# Mutating a nanobody against a phage PVL protein

The surface this nanobody covers on its target, a phage PVL protein, is a stretch of beta strands with a helix alongside. It mixes aromatic and aliphatic side chains with polar groups that can form hydrogen bonds. All structures and binding outcomes here are computational predictions, with no experimental measurements behind them.

Target sequence: MVKIKTIKKMNLPELIQWGWDNEAIGRFEGDKGSLVLFDANSWVISNKFVCSEEFFEVEFEEEITEDTKIANLVQVYKEDNNTFVSAWTSDTIEEINALTKRNGCSSIAFYMLNDDLSMTLIWRNGEIVG

Starting nanobody: QVKLQESGGGLVQPGGSLRLSCASSVPLSSFNQLGWYRQAPGKQRELVAGIILGGVPIYADSVKGRFTISRDDAKNTVFLQMNSLTTEDTAVYYCNALLIVDGRFYHYWGQGTQVTVSS

Structure prediction before any mutation:
């Protein structure tokens, strides 16, 4: 199953709950300079007082669906006997497929364009790959 | 009226090079996609190279490392530099631009330019 990295912003209570639920270990830096540490025993400490307006970024991996907004999609589609390639930014496969169908075309494949310009197949012939 | 005009095709020996040009009657920034396609006799038209997301090049596996797509916005021109040509590269090469307006796909094609690679 193809997954993407997602970043969520959490305040301190959300970070602590997430960290304990996930047995996190390590340091998390907030946008106001706080460092929150989870140790191997799930104890938590901060280097300073943390205000309610400070946020911490936590990285997840999530499974891709047709409704997932993806920063850069490469589409292969067909019109009659012609195969075309197009690209889309900040769109979902579902939205692009709806638009493609309205144009009398059909999608064959979607790829996610990675930061290194490699492409990962994520959808083929109606189904998410994997 | 969008018009695309290819030039630069011709006869070349294997191992040789050609540079194709596609002049556009409108600014290249008007288009959602730009690309080069080719069609050999008896075969379907296939993508050779494209420019996606306003600047990211993509290439068919058969031409990676040998062909380079580029654009010159000041001249409204898309280029395809073709190196290390083989007889399998013999085809009519077409410039294509995609314009999406109000959810409708408009493809604009040039007339094509013949590339022939033979001894």
């Amino acid at each position: 199953m193809v997954k993407i990295k997602t970043i969520k912003k959490m305040n301190l209570p959300e970070l602590i709950q997430w960290g304990w639920d996930n047995e996190a270990i390590g340091r998390f830096e907030g946008d106001k300079g706080s460092l929150v540490l989870f140790d191997a025993n799930s104890w938590v400490i901060s280097n300073k007082f943390v205000c309610s307006e400070e946020f911490f970024e936590v990285e997840f991996e999530e499974e891709i669906t047709e409704d997932t907004k993806i920063a850069n999609l490469v589409q292969v589609y067909k019109e009659d006997n012609n195969t075309f390639v197009s690209a889309w930014t900040s769109d979902t496969i579902e939205e692009i497929n709806a638009l493609t169908k309205r144009n009398g075309c059909s999608s064959i494949a979607f790829y996610m364009l990675n930061d290194d310009l490699s492409m990962t197949l994520i959808w083929r012939n109606g189904e998410i790959v994997g | 009226q969008v018009k695309l005009q290819e030039s630069g095709g011709g006869l070349v020996q294997p191992g040789g090079s050609l540079r194709l040009s596609c002049a556009s009657s409108v600014p290249l920034s008007s288009f959602n996609q730009l690309g080069w396609y080719r069609q050999a006799p008896g075969k379907q038209r296939e993508l050779v190279a494209g420019i996606i997301l306003g600047g990211v090049p993509i290439y068919a596996d058969s031409v990676k490392g040998r062909f380079t797509i580029s654009r010159d916005d000041a001249k409204n021109t898309v280029f395809l530099q073709m190196n290390s040509l083989t007889t399998e590269d013999t085809a009519v090469y077409y410039c294509n631009a995609l314009l999406i307006v109000d959810g409708r796909f408009y493809h604009y094609w040039g007339q094509g330019t013949q590339v022939t690679v033979s001894s």

Residues are numbered sequentially along each chain, not by an antibody scheme. Each round mutates the parent, meaning the best nanobody so far, and is compared with it.

1. H107M, in CDR3, appears highly detrimental to predicted binding. The parent's histidine hydrogen-bonds to target Y77 and rests against target F84, while the variant cannot be placed reliably. Methionine offers neither a ring nor a good hydrogen-bonding group, which may explain the loss.

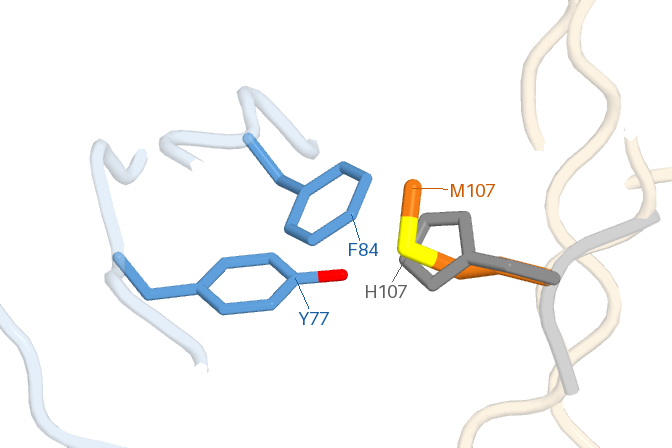
H107M laid onto the parent's pose near target Y77 and F84, with the old side chain gray, the new one orange and target residues blue. Throughout, dashed lines are the polar contacts of just the one model drawn; a bond that most other predictions lack is treated as absent in the text.

2. With V56Y in place in CDR2, the binder is predicted to roughly match the parent. Valine touches target L117; tyrosine also reaches target L113 and hydrogen-bonds to the L117 backbone. The extra contact brings no clear gain, and valine stays.

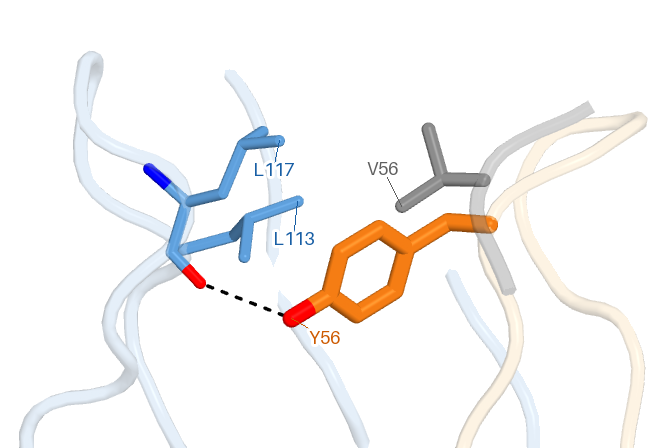
V56Y beside target L113 and L117.

3. For I52W in CDR2 together with H107L, the computed verdict is strongly destabilizing for binding. I52 normally lies against target A87, but this variant has no dependable placement. Tryptophan may crowd that spot, and leucine cannot make histidine's hydrogen bond to target Y77. Either could be responsible.

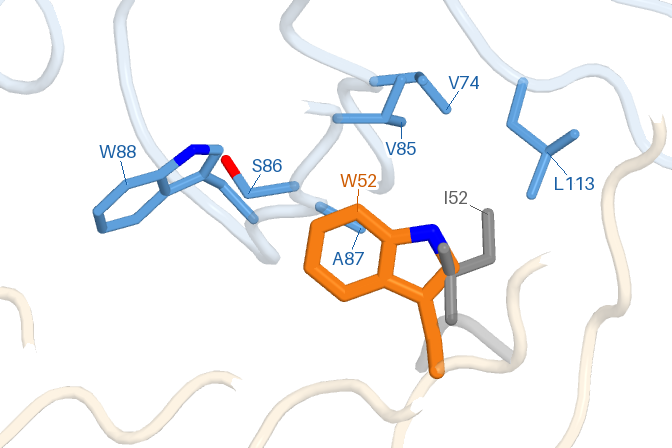
I52W laid onto the parent's pose among target V74, V85, S86, A87, W88 and L113.

4. Between the parent and the CDR3 variant G103W, the better predicted binder is the parent. The glycine's backbone hydrogen-bonds to N103 in the target's helix, and with tryptophan the binding mode becomes uncertain. The loop may need glycine's flexibility or small size to make that approach.

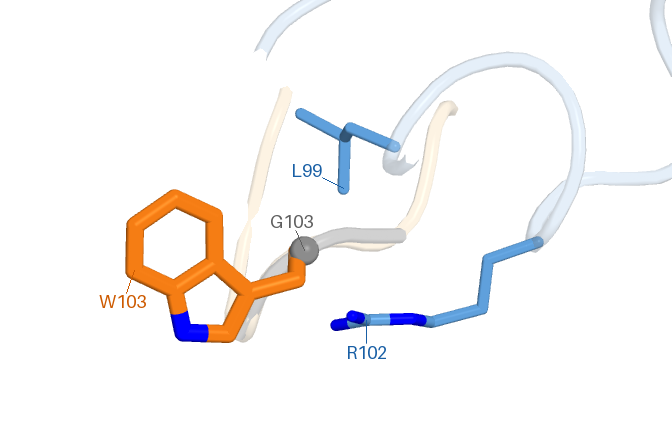
G103W near target L99 and R102.

5. R104S and F105I, both in CDR3, together appear detrimental to modelled binding. R104 only grazes target N103, but F105 nestles among target Y77, W88, L99, T100 and N103, and its backbone hydrogen-bonds to N103. The variant's placement is unreliable. Losing the ring is a plausible cause, though the pair leaves that unproven.

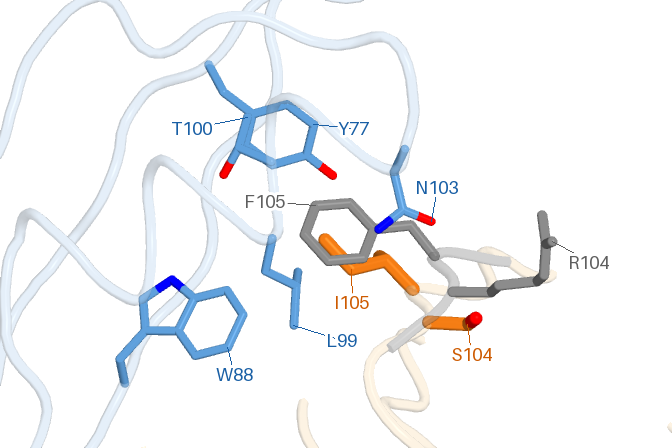
F105I and R104S with target Y77, W88, L99, T100 and N103.

6. With R104T in place, the binder is expected to perform about as well as the parent, which is retained. Threonine brushes target N103 much as arginine does, so the positive charge seems dispensable. Elsewhere, Q33 loses its packing with target S86, and F105 with target L99, at no clear cost.

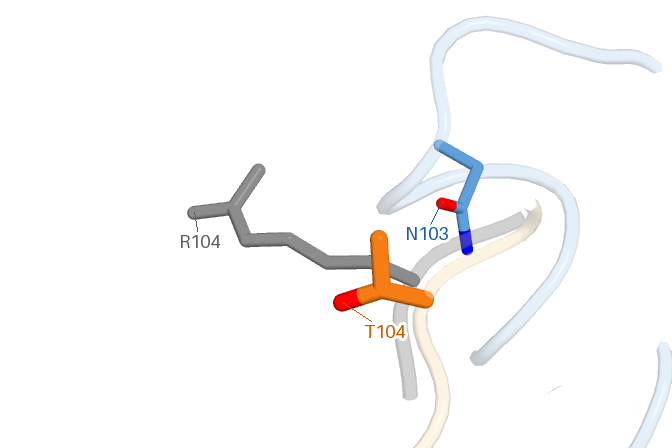
R104T beside target N103.

7. For G55T, in CDR2, the computed verdict is stabilizing for binding, and this variant becomes the parent. Neither glycine nor threonine holds a lasting contact with the target, so contacts do not explain the gain. Threonine might restrict the shapes the loop can take.

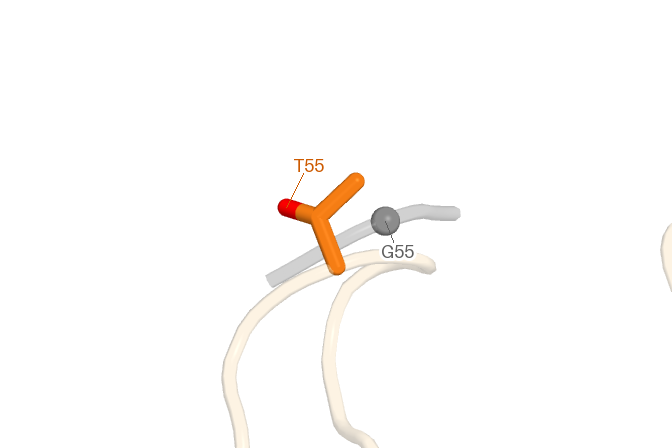
G55T, with no target residue close enough to draw.

8. Of the parent and the H107N variant, the parent is predicted to bind better. Asparagine keeps both the hydrogen bond to target Y77 and the contact with target F84, so the contacts alone do not account for the drop. Histidine's broader ring may simply fit these aromatic neighbors better.

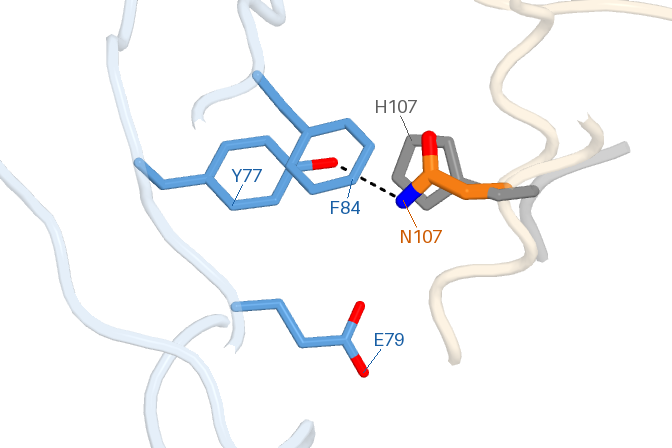
H107N near target Y77, E79 and F84.

9. N96Y and H107Y, both in CDR3, together appear very harmful to predicted binding. In the parent, N96 skims target F84 and H107 engages target Y77 and F84; the variant finds no trustworthy position. Two larger rings may overcrowd this patch, but their effects cannot be separated.

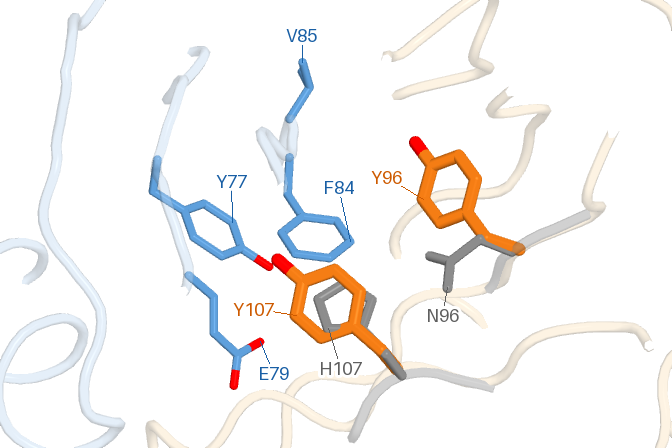
H107Y and N96Y laid onto the parent's pose near target Y77, E79, F84 and V85.

10. With I100F in place in CDR3, the binder is predicted to underperform the parent. Phenylalanine keeps isoleucine's contact with target W88 and adds target L99, but the binder's F105 loses its contacts with target L99 and T100. The two rings appear to compete for space against the helix.

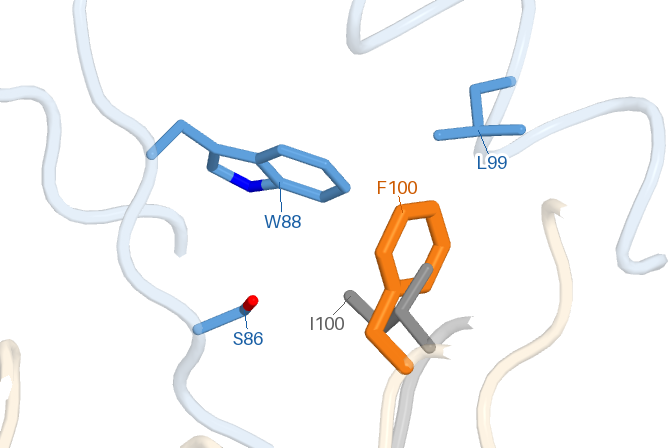
I100F near target S86, W88 and L99.

11. For V56F combined with H107M, the modelled verdict is strongly destabilizing for binding. The parent's V56 touches target L117 and its H107 meets target Y77 and F84, whereas the variant cannot be positioned with confidence. H107M alone has a similar effect in round 1, so it is the likelier cause.

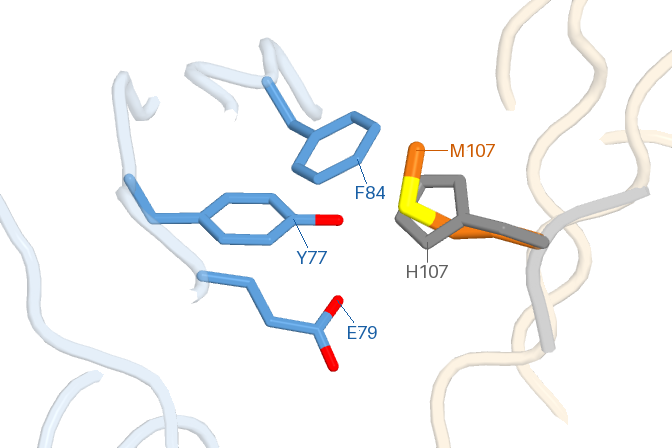
H107M laid onto the parent's pose near target Y77, E79 and F84.

12. Between the parent and the CDR2 variant I58V, neither is clearly the better predicted binder. Isoleucine reaches target V85, while valine, one carbon shorter, loses regular contact. That touch seems to contribute little, and the parent is unchanged.

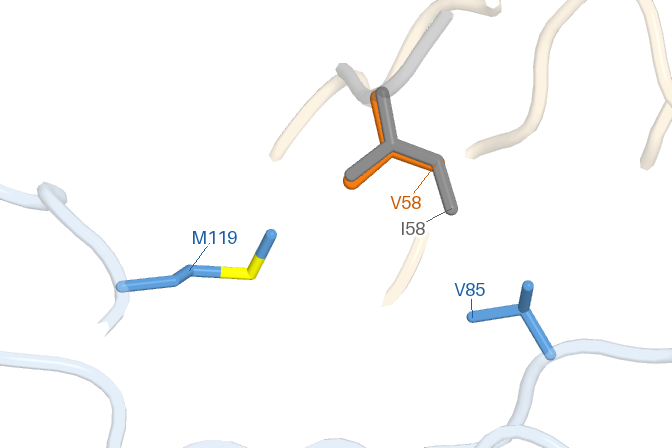
I58V near target V85 and M119.

13. Q33E, in CDR1, appears beneficial to predicted binding and is carried forward. The parent's glutamine only brushes target V85 and S86. Glutamate settles against S86 and hydrogen-bonds to the backbone of target A87. A carboxylate is a strong acceptor, which plausibly suits an available backbone NH on this strand.

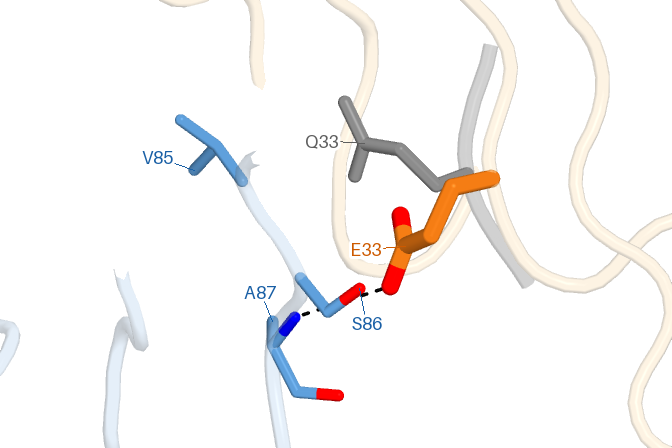
Q33E beside target V85, S86 and A87.

14. With G54E in CDR2 and V101L in CDR3, the binder is expected to roughly equal the parent. Neither position engages the target consistently, before or after. The binder's E33 gains a hydrogen bond to target S86 without a clear overall benefit, and the pair is not kept.

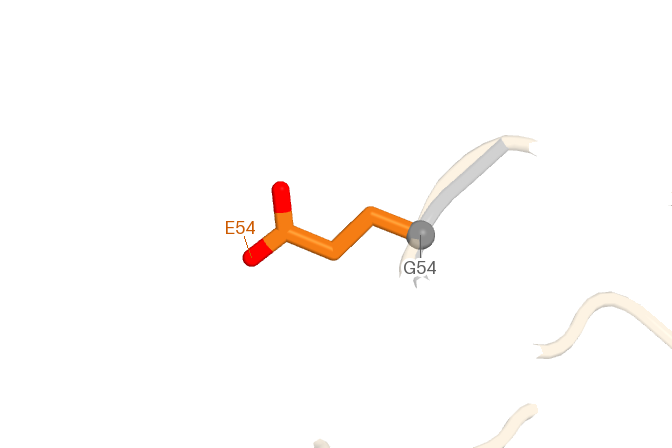
G54E, with no target residue close enough to draw.

15. For L98N paired with V101L, both in CDR3, the computed verdict is stabilizing for binding, and both join the parent. Position 98 shifts from grazing target Y77 and S86 to grazing target F84 and V85, while 101 still makes no lasting contact. Elsewhere, E33 hydrogen-bonds to target S86, H107 packs against target Y77, and framework Y37 trades its contact with target F84 for a hydrogen bond to the target's T83 backbone. This suggests a subtle reseating of the interface, though neither mutation is tested alone.

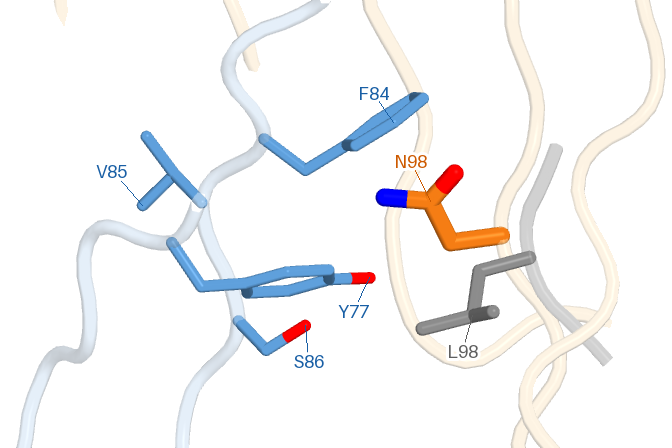
L98N near target Y77, F84, V85 and S86.

16. Of the parent and the F105D variant, the parent is by far the better predicted binder. Phenylalanine fills the space among target Y77, W88, L99, T100 and N103, and with aspartate no reliable complex emerges. A short, charged side chain probably leaves this largely nonpolar pocket underfilled and is costly to bury.

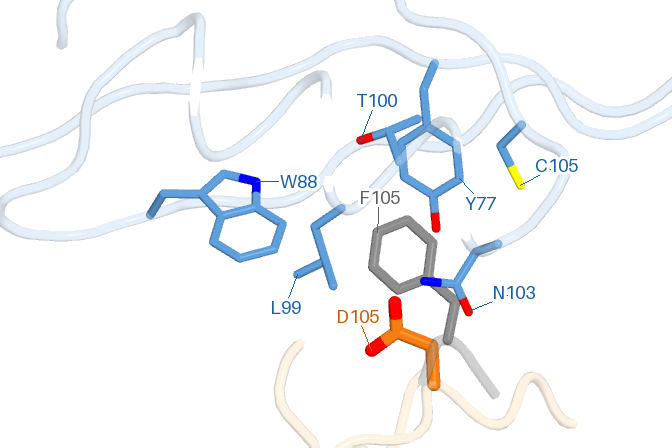
F105D laid onto the parent's pose among target Y77, W88, L99, T100, N103 and C105.

17. F105G and H107W together appear severely detrimental to modelled binding, and the variant's placement is uncertain. Glycine removes the ring from the pocket beside target W88. Tryptophan replaces a histidine that by now hydrogen-bonds to target Y77 and E79 and lies against Y77 and F84. Either change could be enough.

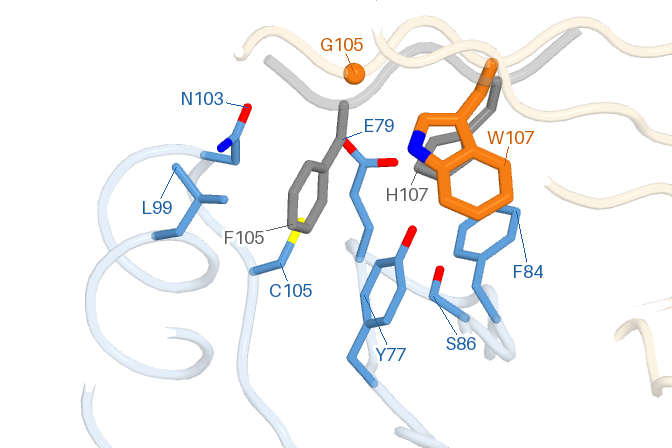
F105G and H107W laid onto the parent's pose near target Y77, E79, F84, S86, L99, N103 and C105.

The best design overall comes from round 15. It carries Q33E, G55T, L98N and V101L, has a confidently modelled interface, and is predicted to bind far better than the starting nanobody.

Final nanobody: QVKLQESGGGLVQPGGSLRLSCASSVPLSSFNELGWYRQAPGKQRELVAGIILGTVPIYADSVKGRFTISRDDAKNTVFLQMNSLTTEDTAVYYCNANLILDGRFYHYWGQGTQVTVSS

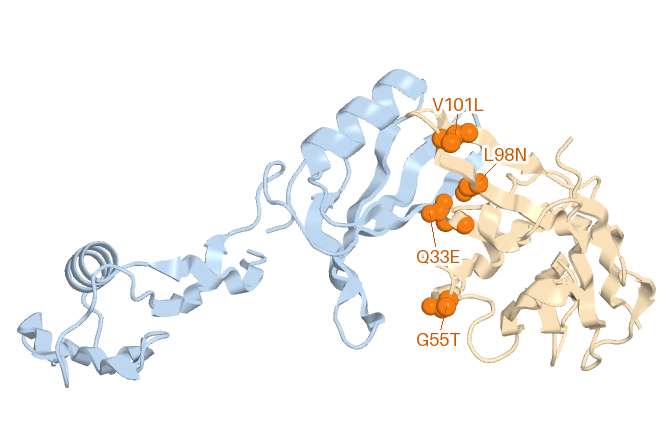
The final complex, with the target pale blue, the binder pale orange and side chains that differ from the start as orange spheres.

The predictions favor a binder anchored through CDR3. They prefer phenylalanine at 105, filling the pocket between the target's Y77, W88 and helix, and histidine at 107, combining hydrogen bonds to target Y77 and E79 with ring packing against Y77 and F84. Glycine at 103 keeps a backbone hydrogen bond to target N103, and isoleucine at 100 covers target W88 without crowding F105.

Along the target's strand, the models favor glutamate at 33 as an acceptor for S86 and the A87 backbone. Nonpolar L47, I52, L53 and W109 of the binder supply surrounding contacts, although none is tested alone. Threonine at 55 and the N98 and L101 pair are also favored, apparently for indirect reasons, while 56, 58 and 104 tolerate the single mutations tried.

The predictions argue against replacing F105 or H107, putting bulky rings at 100 or 103, and assuming that an added contact means tighter binding.